Biochemist: The target is a bacterial HicA family toxin from a type II toxin-antitoxin system: MKLPRDLSGTEVARRLARHYGYRVTRTRGSHMTVTLTARGEDHQVTVPRHRDVRIGTLNAIIADVAAFLGLPKQAVCDTLFG

The starting nanobody, numbered sequentially along its chain, is: QVQLVESGGGLVQAGGSLRLSCAASGSTFGILSMGWYRQAPGKQRDFLAVILIDGITYYADSVKGRFTISRDNAKNTAYLQMNSLKVEDTAVYYCAARELRNYRYEYWGQGTQVTVSS

Predicted structure:
Amino acid sequence: MKLPRDLSGTEVARRLARHYGYRVTRTRGSHMTVTLTARGEDHQVTVPRHRDVRIGTLNAIIADVAAFLGLPKQAVCDTLFG
Amino acid sequence: QVQLVESGGGLVQAGGSLRLSCAASGSTFGILSMGWYRQAPGKQRDFLAVILIDGITYYADSVKGRFTISRDNAKNTAYLQMNSLKVEDTAVYYCAARELRNYRYEYWGQGTQVTVSS
């Protein structure tokens, strides 16, 4: 799975909003919370606000989103960055 | 507790077709997703296809166009139709599923062998 380098947390959040409907619901310090409500459940994901989200952190965000959506990580990666 | 049972594996000649089934039982909240993976000897387990409760599907590039996933929600069963089989498709095929309200846990079947002979 190829992940982009040098992607800001704000850009990660924007792509989650555009493609899946996540909304920023909280911002505190160096982190923001994006939330999606689907199938009667809320899913909250913490996204760092840094200019360059680390690859390990980005991978963890994608895995968490994928689990909630019921999709493989690659499907989420393709949608966000393909 | 969700249990998954794969069936339909076997020996098939190259160019042939095979249909796998995965029956899920024991779900309290409903099955969010059902998917297929395979593992050839000495290789890692590869994702093939997934179908969600609302019918959305996603396929790995390696099988797109040859494999079709479907599900029957009334039976909690997913199917993998495999056409134009190649020797390289030889593997143990595994079903996986996630449950609504318990989506972080992934359930796995025990696998069914598919062998494609030339």

All structures and binding outcomes here are computed, not measured.

What does the first trial, L32A/Y103M in the binder, do?

Structural biologist: The modelled interaction gets much weaker. In the parent sequence, L32 rests against target R39 and G70, and Y103 against target A67 and F68. The variant cannot be placed reliably. Lost packing surface is a plausible cause, but either edit could be responsible.

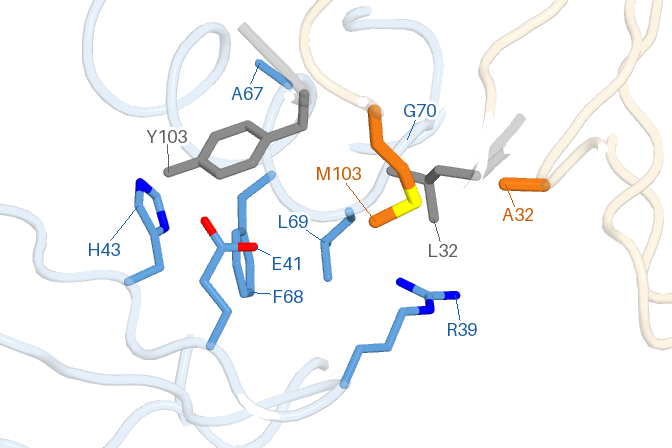
L32A/Y103M near target R39, A67, F68 and G70, with old side chains gray, new ones orange and target residues blue. Only one of the repeated predictions is pictured each time, with dashes for its possible hydrogen bonds; the text counts only contacts that most of the models share.

Biochemist: What about L32F/Y58F?

Structural biologist: That is predicted to destabilize the complex greatly, leaving no dependable pose. Binder Y58 lies against target P72 and A75 and hydrogen-bonds to D78. Phenylalanine lacks the hydroxyl for that bond, and at position 32 it adds bulk.

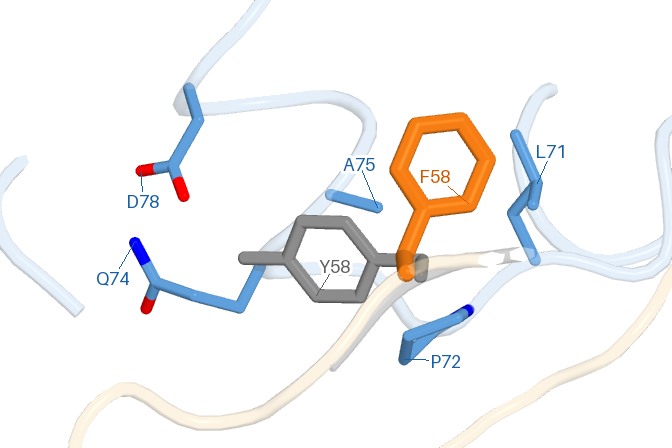
Y58F laid onto the parent's pose, near target P72, A75 and D78.

Biochemist: How does L52H/R101K fare?

Structural biologist: The modelled interaction becomes far weaker. Binder position 52 trades packing against target G70 and L71 for a hydrogen bond to the L69 backbone. Lysine at 101 keeps the positive charge but only grazes target E41, which arginine contacts more fully.

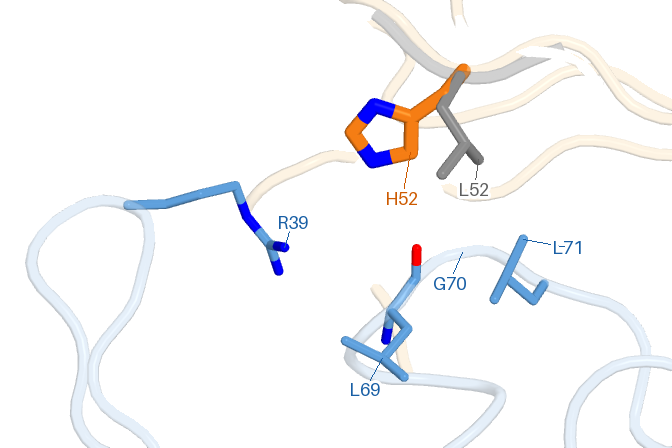
L52H beside target L69, G70 and L71.

Biochemist: And L52T/Y58M?

Structural biologist: The pair is predicted to destabilize the complex. The shorter T52 hardly reaches target L69, G70 and L71. Binder M58 touches target L71 and A75, but the hydrogen bond to D78 is gone.

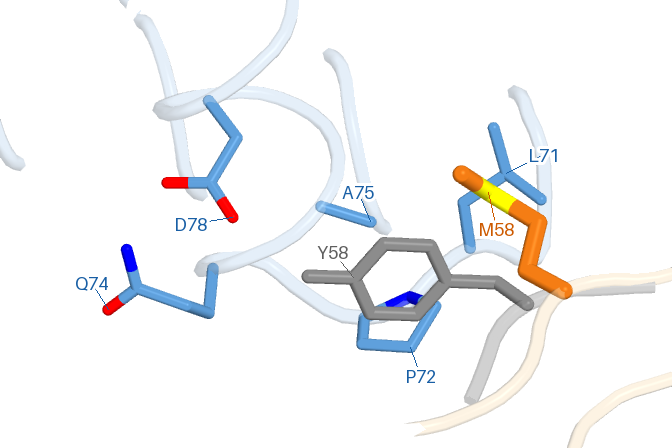
Y58M with target L71, P72, A75 and D78.

Biochemist: What happens with S33T/E99L/Y105K?

Structural biologist: The modelled interaction gets stronger, and this becomes the parent sequence. With its extra methyl group, T33 contacts target L69 as well as G70. Positions 99 and 105 have no consistent target contact before or after, yet binder Y103 gains hydrogen bonds to target H43 and D64. The edits may reposition CDR3, the loop carrying Y103, though their contributions cannot be separated.

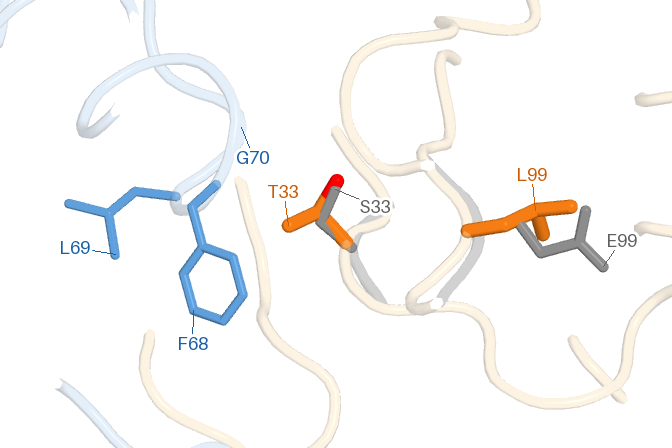
S33T/E99L near target F68, L69 and G70, with the old binder laid onto the new pose.

Biochemist: From that parent sequence, what does Y58F/L100W do?

Structural biologist: It makes the modelled interaction much weaker. In the updated parent, Y58 sits against target Y20 and L71, and L100 against target E41. The edits remove a hydroxyl and introduce a bulky ring, but the variant's pose is too uncertain to show which matters.

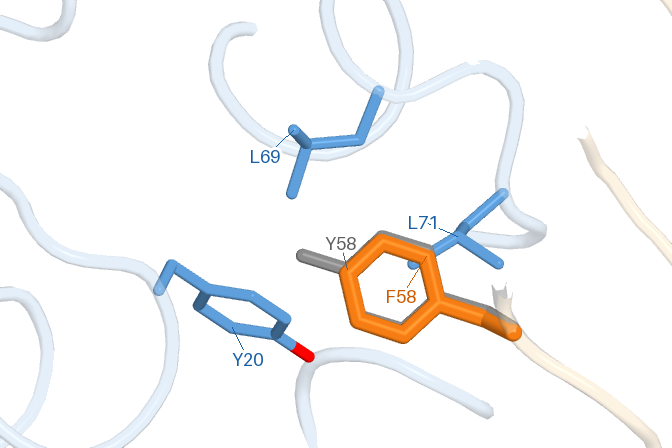
Y58F overlaid on the parent's pose, beside target Y20, L69 and L71.

Biochemist: How about T28I/L100P/N102D?

Structural biologist: This trial is predicted to destabilize the complex severely. Binder positions 28 and 102 form no lasting target contacts in either version, while P100 only brushes target E41. Proline offers less reach than leucine and restricts the backbone, which may disturb CDR3.

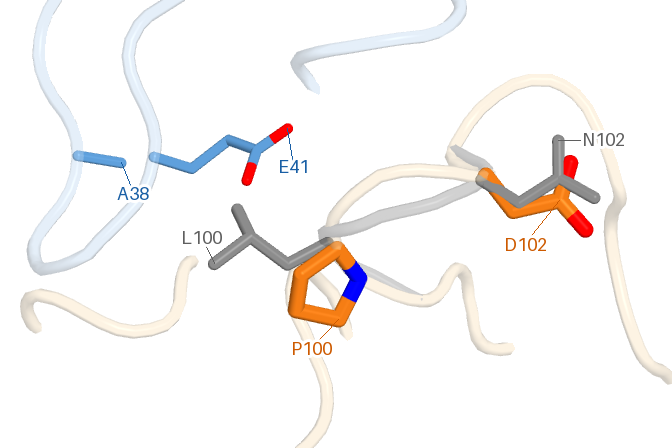
L100P/N102D with target A38 and E41.

Biochemist: What comes of L32I/L52Y/Y58M?

Structural biologist: A much weaker modelled interaction, with no reliable placement. In the parent sequence, L32 now meets target F68, L52 meets target L69, and Y58 meets target Y20 and L71. Reshaping all three side chains may spoil the fit to this largely hydrophobic surface.

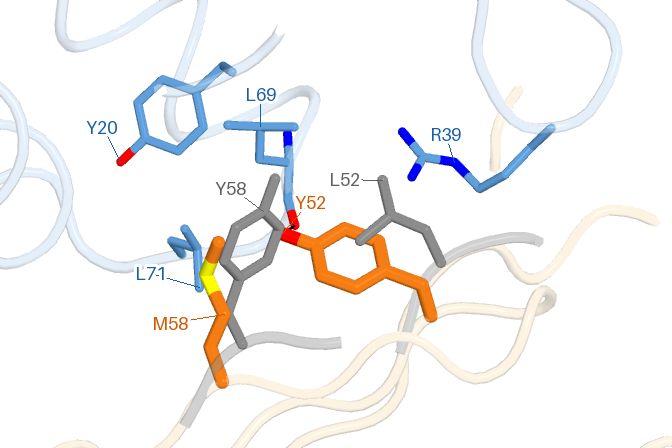
L52Y/Y58M near target Y20, L69 and L71.

Biochemist: And I53L/L100Y?

Structural biologist: These edits are predicted to destabilize the complex greatly. Binder I53 leans on target R39, and binder L100 on target E41. One edit moves a side-chain branch and the other adds an aromatic ring, but the resulting contacts are unresolved.

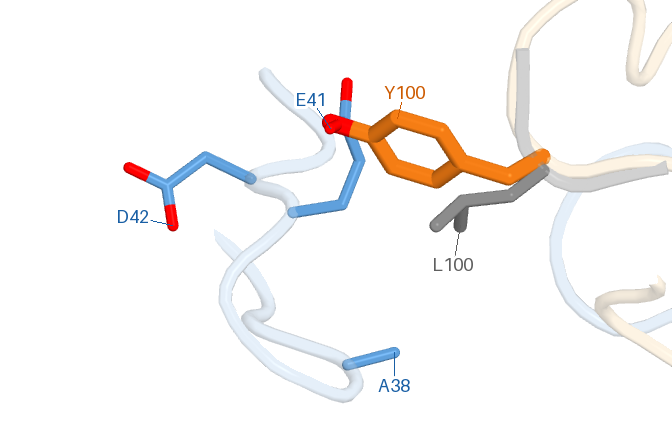
L100Y placed on the parent's pose, near target A38, E41 and D42.

Biochemist: What does T33V/V50Q give?

Structural biologist: The modelled interaction weakens sharply, and the pose becomes uncertain. Binder T33 and V50 together cover target L69, G70 and L71. Valine removes the hydroxyl at 33, while glutamine at 50 brings a longer, polar group that may suit this nonpolar stretch poorly.

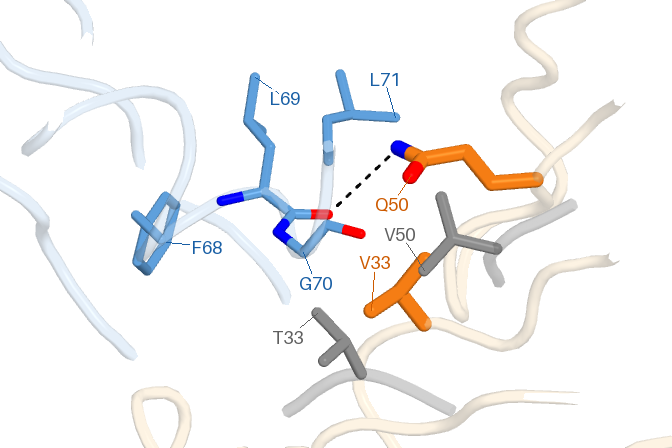
T33V/V50Q beside target F68, L69, G70 and L71.

Biochemist: What about I53W/R104W?

Structural biologist: This pair is predicted to stabilize the complex, and both edits enter the parent sequence. Where I53 touches only target R39, W53 spreads across target L36, A38, R39 and F68. Position 104 gives up a salt bridge to target D64, and its new ring lies along the target helix at A63, D64 and A67.

The backbones of binder F29 and I31 also gain hydrogen bonds to target R39, and binder L100 reaches target F68, although binder L52 loses its packing against target L69. The broader coverage probably outweighs the losses, but neither tryptophan is tested alone.

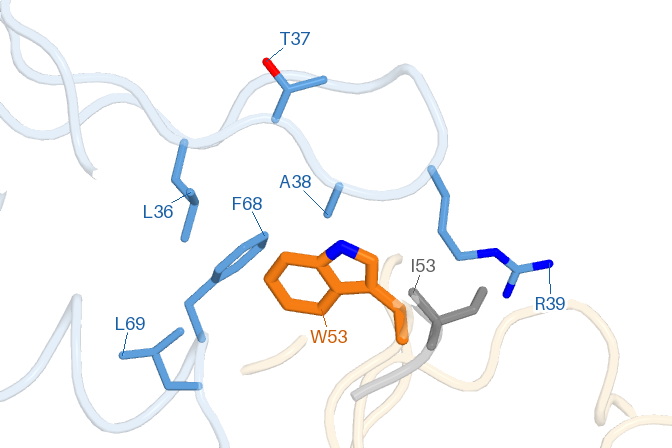
I53W among target L36, A38, R39 and F68.

Biochemist: How does G30N/Y103R/W104Y turn out?

Structural biologist: The modelled interaction gets far weaker, with no trustworthy pose. Binder Y103 hydrogen-bonds to target H43 and D64 while resting against A67 and F68, a combination arginine is unlikely to reproduce. The ring at 104 also shrinks, and position 30, which skims target R39, loses glycine's flexibility.

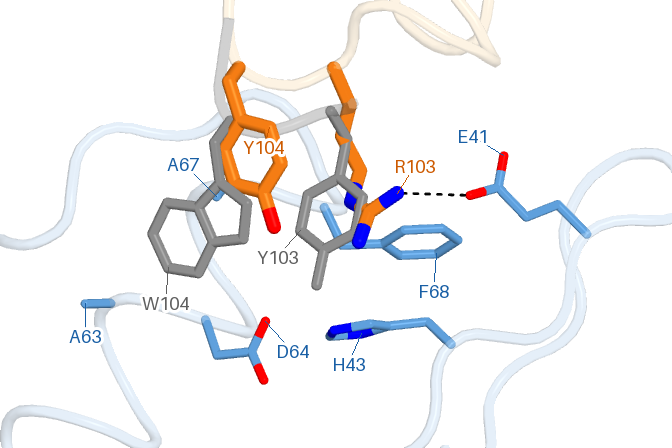
Y103R/W104Y near target H43, A63, D64, A67 and F68.

Biochemist: And I31Y/T33W?

Structural biologist: That is predicted to destabilize the complex substantially. Binder I31 bonds to target R39 through its backbone, and binder T33 fits against target L69 and G70. Large rings could crowd this part of CDR1, though without a settled pose that remains an inference.

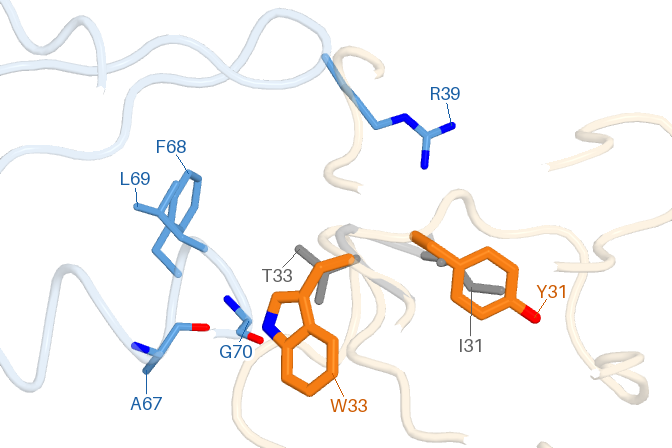
I31Y/T33W superposed on the parent's pose, with target R39, L69 and G70.

Biochemist: What does L32V/L100Y do?

Structural biologist: It leaves the modelled interaction much weaker. V32 still touches target F68, and Y100 still touches target E41 and F68, but binder F29 loses its backbone hydrogen bond to target R39. That suggests a shift in CDR1, although the contacts hardly explain so large an effect.

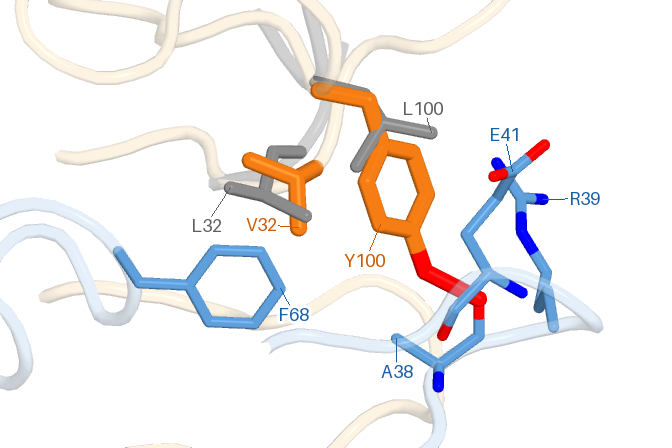
L32V/L100Y with target R39, E41 and F68.

Biochemist: How about Y58M/Y103N?

Structural biologist: Together they are predicted to destabilize the complex greatly, and the binder's placement is unclear. Methionine removes the ring facing target Y20 and L71. Asparagine can form hydrogen bonds, but is probably too short to span target H43, D64, A67 and F68 as tyrosine does.

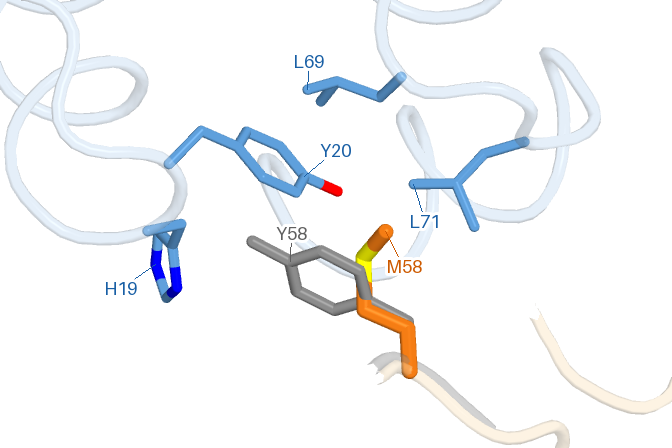
Y58M laid onto the parent's pose, near target H19, Y20 and L71.

Biochemist: What happens with Y58G/R98L?

Structural biologist: The modelled interaction again gets much weaker, and no reliable pose emerges. Glycine deletes the side chain that meets target Y20 and L71, while leucine shortens and neutralizes the one touching target A67. Either loss could matter.

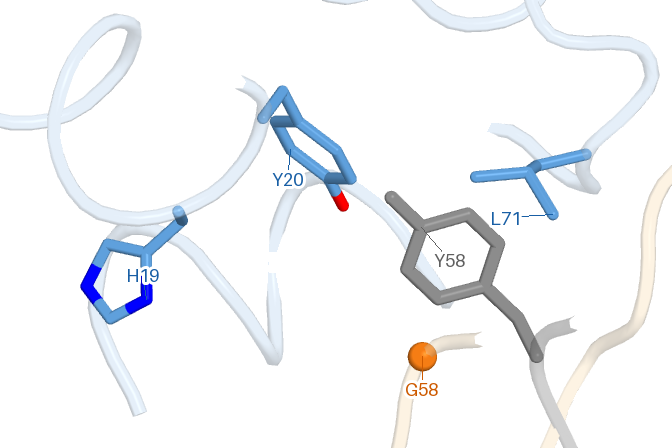
Y58G beside target H19, Y20 and L71.

Biochemist: And L52R/N102D?

Structural biologist: The modelled interaction gets stronger, and both edits are kept. In the parent sequence, L52 only just reaches target L69, whereas the longer R52 donates a hydrogen bond to the backbone of target Y20. Position 102 has no persistent target contact either way. The new bond is the likelier explanation, though an indirect effect of D102 is possible.

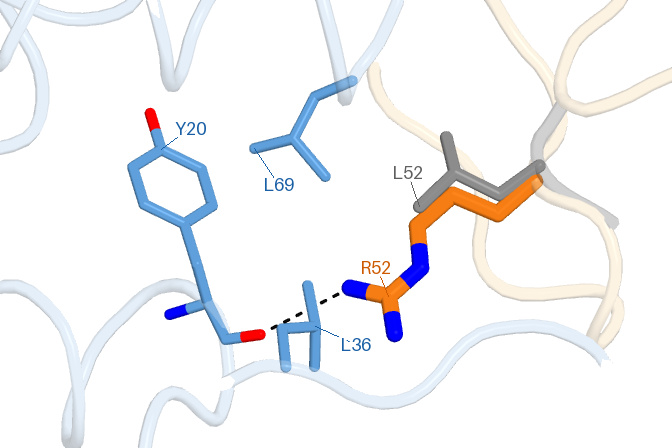
L52R with target Y20, L36 and L69.

Biochemist: Which design is best overall?

Structural biologist: The one carrying S33T/L52R/I53W/E99L/N102D/R104W/Y105K. Its modelled interaction is far stronger than the starting design's, and its interface is predicted with confidence. Its sequence is: QVQLVESGGGLVQAGGSLRLSCAASGSTFGILTMGWYRQAPGKQRDFLAVIRWDGITYYADSVKGRFTISRDNAKNTAYLQMNSLKVEDTAVYYCAARLLRDYWKEYWGQGTQVTVSS

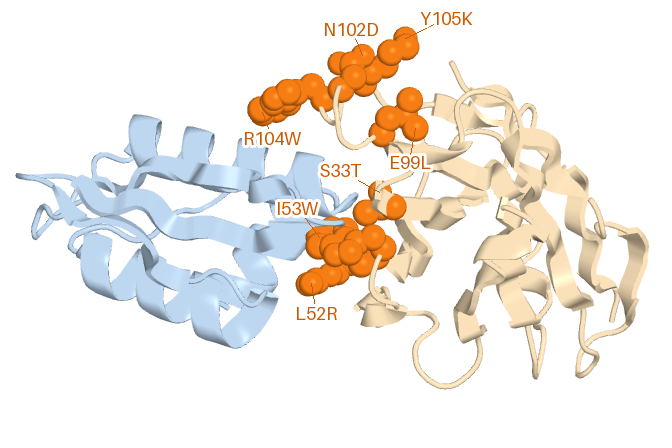
The whole final complex, with the target pale blue, the binder pale orange and side chains that differ from the start as orange spheres.

Biochemist: So what does this target want from a binder?

Structural biologist: The predictions favor broad aromatic packing supported by well-placed hydrogen bonds. Binder W53 covers target L36, A38, R39, F68 and L69. Binder Y103 and W104 cover the target helix from A63 to F68, with the tyrosine also bonding to target H43 and D64. Binder Y58 supplies a ring against target Y20 and L71.

Around these, the favored design keeps leucines at 32 and 100 against target F68, and uses T33, F47 and V50 along the target stretch from L69 to P72. Arginines provide reach: R52 to the backbone of target Y20, R98 to target A67, and R101 to a salt bridge with target E41. The backbones of binder F29 and I31 hold target R39.

The predictions argue against replacing binder Y58, Y103, L32 or L100, and against a bulky ring at 33 or glutamine at 50. Even conservative swaps appear in variants with much weaker modelled interactions. Since every trial combines edits, these cautions are best supported where they recur, at positions 32, 58, 100 and 103.